The target is a bacterial Imm33-like domain-containing protein.

Target sequence: MNDWDSHVEKQKEICNDYDSLWKPINKDFKVGVSTDLNSDPLNGLRHNSEDGTTGWFIWSGEYEEREDFFKPLCAEHLLRIKPEVIKYLGLDIGFRFLIGKDNYQDVWFDKNVSEI

Starting antibody Fv, with heavy (HC) and light (LC) chains each numbered sequentially: VH: QVQLVESGGGVVRPGRSLRLSCAASGFTFDDHDSNWVRQAPGKGLEWVAYIPKSGSFIYYRDSVKGRFTISRDDSKNTLYLQMNSLRTEDTAVYYCAREVLIEDEDDEVEVDGFVWGLGTTVTVSS VL: DIVMTQSPLSLSVTPGEPASISCRSSQSRKKRFKMISKDWYLQKPGHSPQLLIYLASKRFSGVPDRFSGSGSGTEYTLKISRVEAEDVGVYYCMQLLPWSSTFGQGTKLEIK

All structures and changes in binding described here are computed predictions, not measurements.

## Trial 1: LC S37Q

What happens when LC S37Q puts a longer polar side chain into CDR-L1?

Result: The change is favored by the calculation and becomes the running best. Serine rests against target K71, whereas glutamine only grazes target K71 and P72, so its own contacts do not explain the gain. Backbone hydrogen bonds appear from HC E110 to target K71 and from LC P98 to target K30, suggesting that neighboring loops settle more favorably.

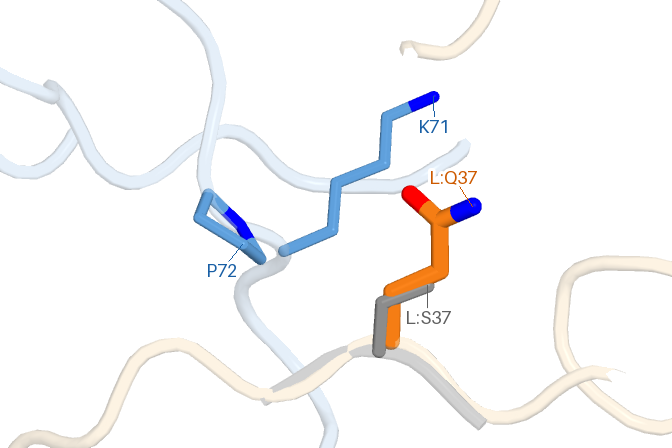
LC S37Q beside target K71 and P72, with the old side chain gray, the new one orange and target residues blue. Throughout, dashed lines are the polar contacts of just the one model drawn; the description keeps to bonds found in a majority of the models.

## Trial 2: HC V109Y/V111E and LC R32W

How does the design respond to two aromatics and an acid, with HC V109Y/V111E in CDR-H3 and LC R32W in CDR-L1?

Result: The modelled interaction gets much weaker, and the changes are dropped. HC Y109 reaches target R80, where valine had no lasting contact, and LC W32 sits more fully against target I116 than arginine did. HC E111 meets target K71, as valine did. These contacts leave the loss unexplained, though burying a charge or fitting bulky rings may be costly.

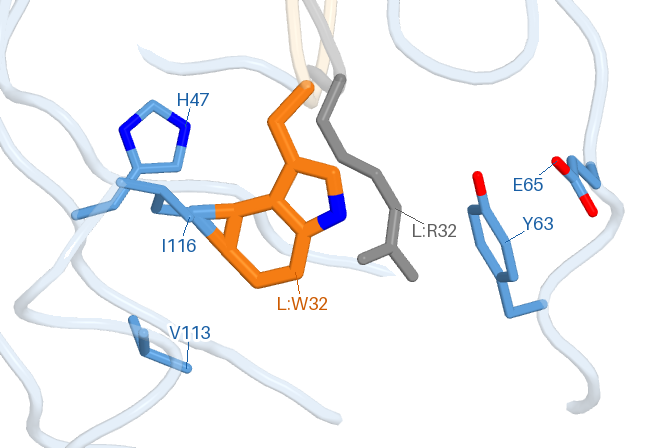
LC R32W with target H47, Y63, E65, V113 and I116.

## Trial 3: HC E110Y and LC K34Q

What follows when HC E110Y in CDR-H3 and LC K34Q in CDR-L1 each remove a charge?

Result: The predicted effect is positive, and both changes join the running best. HC Y110 keeps the backbone hydrogen bond to target K71 and adds packing against target R80 and I81, whose aliphatic portions suit a ring. LC Q34 gives up lysine's salt bridge to target E67 and retains only glancing contacts. The new packing plausibly outweighs that loss, but neither change is tested alone.

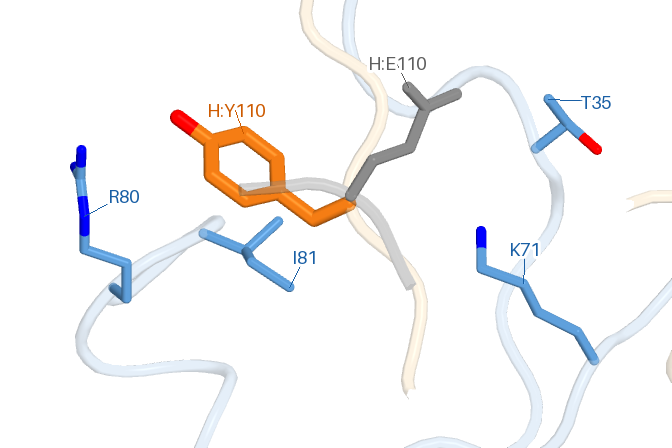
HC E110Y with target T35, K71, R80 and I81.

## Trial 4: HC Y50F/Y59F

Does it matter if HC Y50F/Y59F strips two hydroxyl groups from CDR-H2?

Result: The pair is predicted to be neutral and is not kept. HC position 50 loses a faint contact with target K30, while HC position 59 trades its hydrogen bond to target D51 for packing against the same residue. Neither hydroxyl seems essential, although new contacts from LC W99 to target E50 and T53 may compensate.

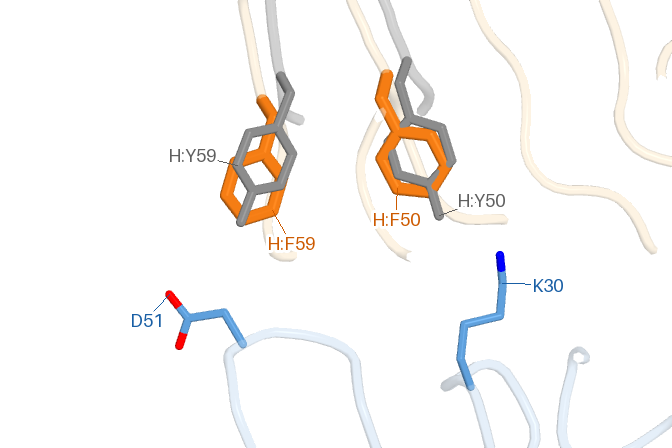
HC Y50F/Y59F near target K30 and D51.

## Trial 5: HC K53S and LC R32K/I36V

What do smaller side chains bring, with HC K53S in CDR-H2 and LC R32K/I36V in CDR-L1?

Result: The modelled interaction is about the same, so the running best stands. HC S53 replaces salt bridges to target D28 and E76 with a hydrogen bond to D28. LC K32 loses arginine's bridge to target E65 but gains packing and a backbone hydrogen bond with target Y63. LC V36 preserves isoleucine's contacts. The exchanges may roughly cancel.

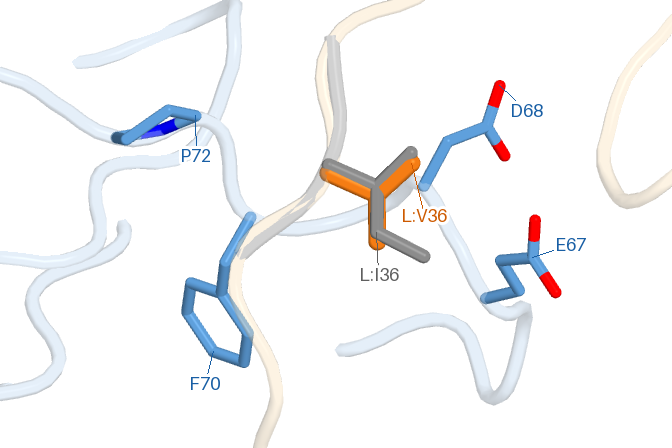
LC I36V with target E67, D68, F70 and P72.

## Trial 6: LC I36V

And what does LC I36V do in CDR-L1 on its own?

Result: The calculation shows no clear preference, and isoleucine stays. Both residues lie against target E67 and D68 and form a main-chain hydrogen bond with the backbone of target F70. Both are beta-branched, so valine probably supports the same backbone shape with one carbon fewer.

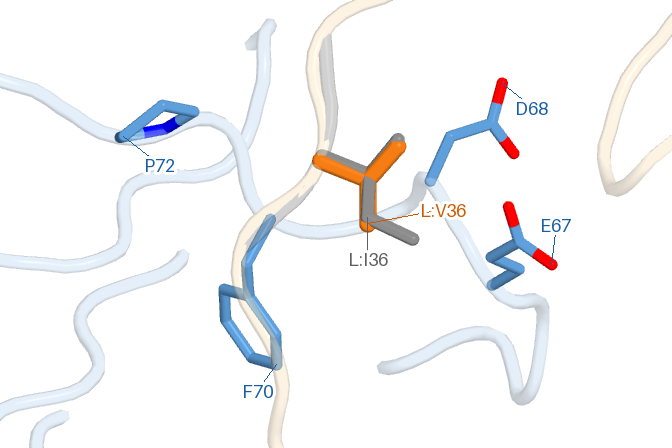
LC I36V beside target E67, D68, F70 and P72.

## Trial 7: HC F57L/Y59K

How does CDR-H2 fare when HC F57L/Y59K replaces two rings with a leucine and a positive charge?

Result: The predicted effect is neutral, and neither change is retained. HC L57 touches target D51 but loses phenylalanine's reach to target F29 and G52. HC K59 turns a hydrogen bond with target D51 into a salt bridge. The charges match, but the cost of shedding water or the reduced packing may absorb any benefit.

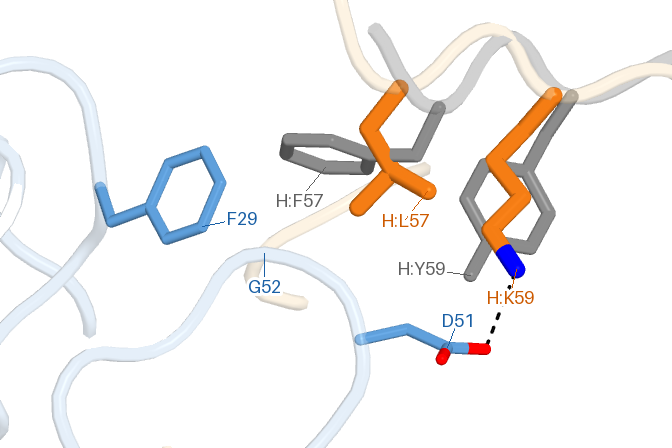
HC F57L/Y59K with target F29, D51 and G52.

## Trial 8: HC P52I and LC I36V/W99V

What about branched aliphatic residues in three loops, with HC P52I in CDR-H2 and LC I36V/W99V in CDR-L1 and CDR-L3?

Result: The combination is predicted to be beneficial, and all three changes carry forward. HC I52 lies against target D28 and F29, where proline had no stable contact. LC V99 fits against target G52, whereas tryptophan only skimmed that loop. LC V36 keeps its backbone bond to target F70, and LC K38 gains packing against target E67. Since LC I36V alone was neutral, the other two changes are likelier contributors, though their effects cannot be separated.

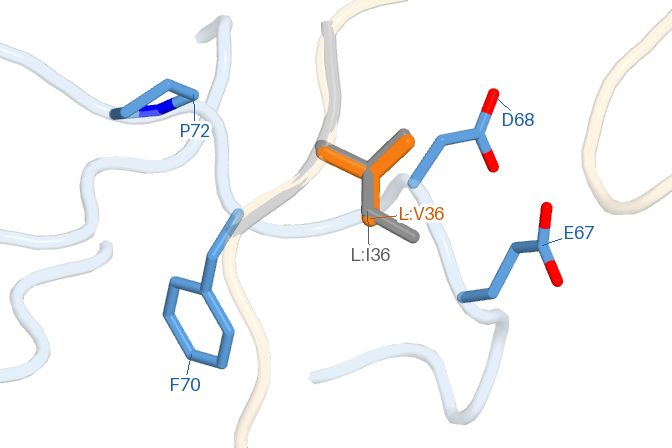
LC I36V among target E67, D68, F70 and P72.

## Trial 9: HC K53S/V111A

What comes of trimming CDR-H2 and CDR-H3 side chains with HC K53S/V111A?

Result: Predicted binding hardly moves, and the running best is unchanged. HC S53 loses the salt bridges to target D28 and E76 and merely brushes D28. HC A111 still meets target K71, as valine did. This is another neutral outcome involving HC K53S, which suggests that those bridges offer little net benefit.

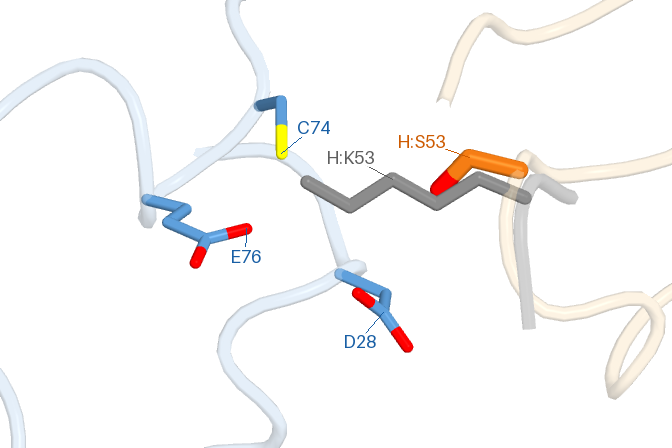
HC K53S with target D28, C74 and E76.

## Trial 10: HC E99I

What if HC E99I swaps an acid in CDR-H3 for a hydrophobic residue?

Result: The change is neither favored nor disfavored by the calculation, and glutamate remains. Its salt bridge to target K30 disappears, and isoleucine finds no lasting partner. HC D33 also pairs with target K30, which may make this bridge dispensable.

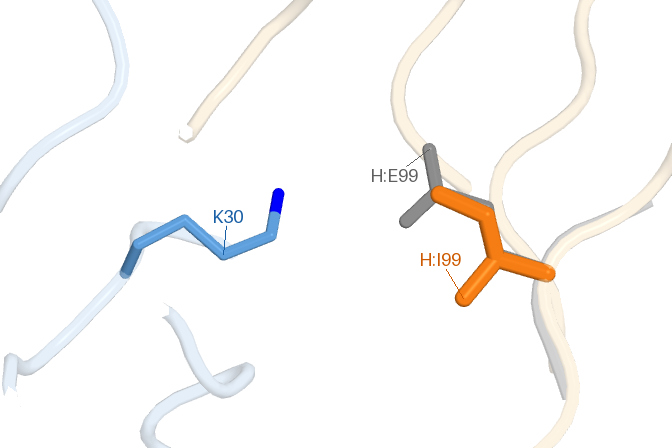
HC E99I beside target K30.

## Trial 11: HC K53R/E103K

How does the target receive HC K53R/E103K, an arginine in CDR-H2 and a charge reversal in CDR-H3?

Result: The modelled interaction holds roughly level, and the pair is set aside. HC R53 keeps the bridges to target D28 and E76 and adds packing against target C74 and E76. HC K103 loses glutamate's bridge to target R80, as expected of like charges. A gain may offset a loss, or both may be small.

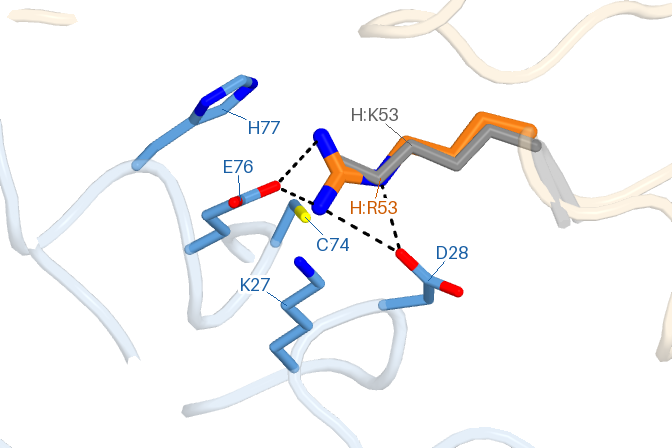
HC K53R with target K27, D28, C74, E76 and H77.

## Trial 12: HC S56P and LC Q34S/P98T

What happens when HC S56P adds a proline to CDR-H2, while LC Q34S/P98T shortens a CDR-L1 side chain and removes a CDR-L3 proline?

Result: The set is disfavored by the calculation and discarded. HC P56 loses serine's light contacts with target N26 and F29. LC S34 bonds to the backbone of target E67 in place of glutamine's packing, and LC K38 and S25 lose their salt bridge and hydrogen bond to that glutamate. LC T98 keeps target T53 but loses packing and a backbone bond with target K30. A looser fit at either target E67 or K30 could explain the decline.

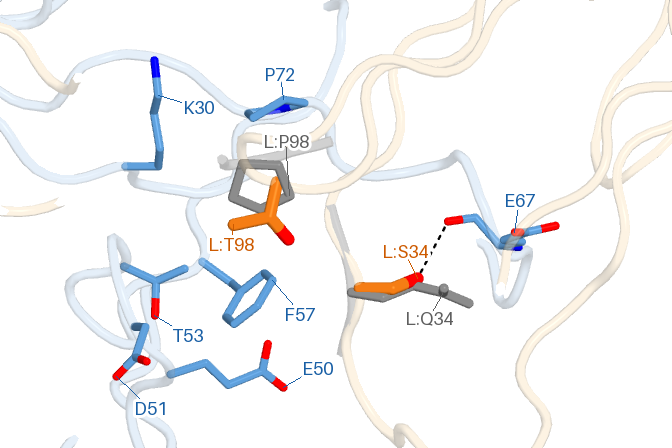
LC Q34S/P98T with target residues including K30, T53, F57 and E67.

## Trial 13: HC V109H and LC Q34W/K38N

Where do HC V109H in CDR-H3 and LC Q34W/K38N in CDR-L1 take the design?

Result: The predicted effect is negative, so the running best stays. HC H109 only grazes target T35, and LC W34 only grazes target E67, where their predecessors sat snugly. LC N38, shorter than lysine and uncharged, loses the salt bridge to target E67, and LC S25 loses its hydrogen bond there too. The echo of trial 12 suggests that this acidic loop matters, although LC K31 also loses a bridge to target E50.

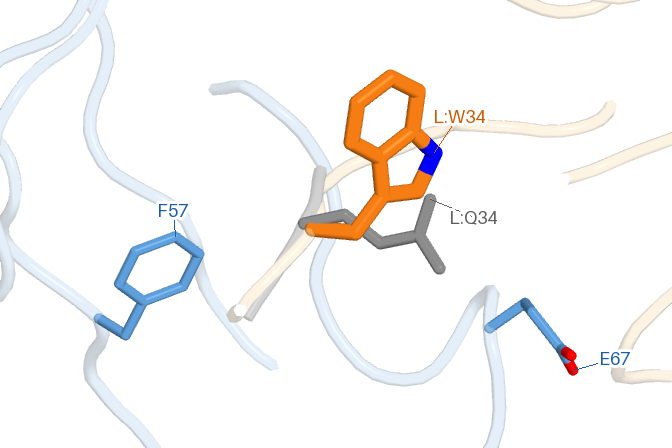
LC Q34W near target F57 and E67.

## Trial 14: HC D33E and LC F33T/M35Y

What if HC D33E lengthens an acid in CDR-H1, while LC F33T/M35Y moves an aromatic ring along CDR-L1?

Result: Together they are predicted to be deleterious and are not adopted. HC E33 preserves the bridge to target K30. LC Y35 keeps methionine's contacts and adds hydrogen bonds to the backbone of target G55 and W56. However, LC F33 nestles among target L45, H47, F57 and F70, and threonine scarcely reaches even F57. Vacating this largely hydrophobic patch is the likeliest cause, though it is not isolated.

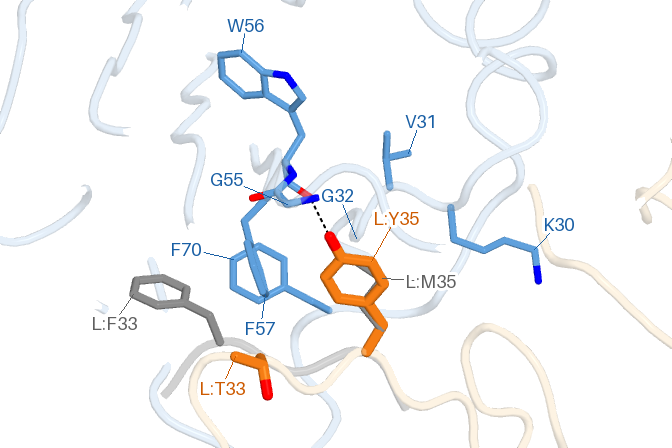
LC F33T/M35Y with target K30, V31, G32, G55, W56, F57 and F70.

## Trial 15: HC F57H

Does a smaller, more polar ring in CDR-H2, from HC F57H, make a difference?

Result: The change is predicted to be neutral, and phenylalanine is retained. The ring's contact shifts from target D51 to target F29, while HC Y59 takes up packing against D51. Along with the leucine in trial 7, this suggests a tolerant position.

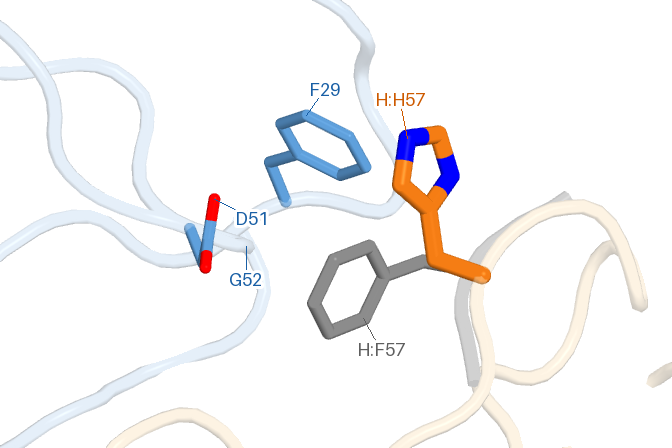
HC F57H with target F29, D51 and G52.

## Trial 16: HC F57H and LC M35I

What happens when HC F57H is paired with LC M35I, a branched side chain in CDR-L1?

Result: The modelled interaction is essentially unchanged, and neither change is kept. HC H57 again moves from target D51 to F29. LC I35 retains target G32, F57 and P72, loses target K30, V31 and T53, and picks up target K71. Hydrophobic cover of the shared patch may matter more than methionine's exact shape.

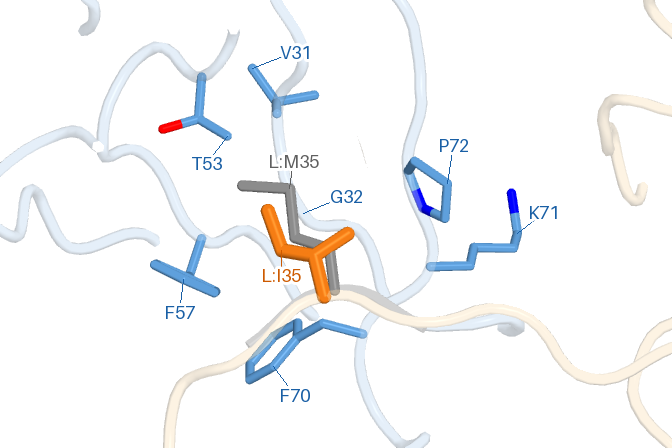
LC M35I with target V31, G32, T53, F57, F70, K71 and P72.

## The final design

The overall best comes from trial 8 and carries HC P52I/E110Y and LC K34Q/I36V/S37Q/W99V. It is strongly favored over the start by the calculation, and its interface is predicted with confidence.

Final sequence: VH: QVQLVESGGGVVRPGRSLRLSCAASGFTFDDHDSNWVRQAPGKGLEWVAYIIKSGSFIYYRDSVKGRFTISRDDSKNTLYLQMNSLRTEDTAVYYCAREVLIEDEDDEVYVDGFVWGLGTTVTVSS VL: DIVMTQSPLSLSVTPGEPASISCRSSQSRKKRFQMVQKDWYLQKPGHSPQLLIYLASKRFSGVPDRFSGSGSGTEYTLKISRVEAEDVGVYYCMQLLPVSSTFGQGTKLEIK

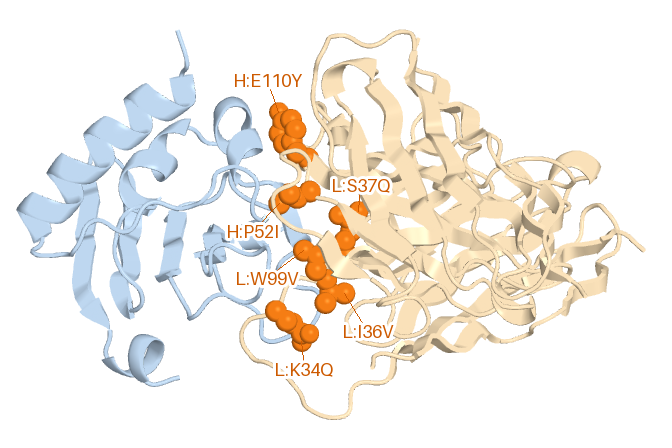
The final complex, with the target pale blue, the binder pale orange and side chains that differ from the start as orange spheres.

## What does this target want from a binder?

The predictions favor a hydrophobic anchor in CDR-L1: an aromatic ring at LC 33 against target L45, H47, F57 and F70, and methionine or isoleucine at LC 35 over target G32, F57 and P72. Valine or isoleucine at LC 36 supports the backbone bond to target F70. Around target E67, the favored arrangement combines positive LC K38 with polar LC S25 and Q34. Glutamine at LC 37 is the only change predicted to help when tested alone.

Beyond that loop, the favored combinations place tyrosine at HC 110 against target I81, isoleucine at HC 52 against target D28 and F29, and compact valine at LC 99 against target G52. HC 53, 57, 59 and 99 appear tolerant, even where salt bridges are lost.

The predictions argue against shrinking LC F33, disturbing the contacts around target E67, replacing LC P98, or combining HC V109Y/V111E with LC R32W. Each of these cautions is inferred from changes made in groups.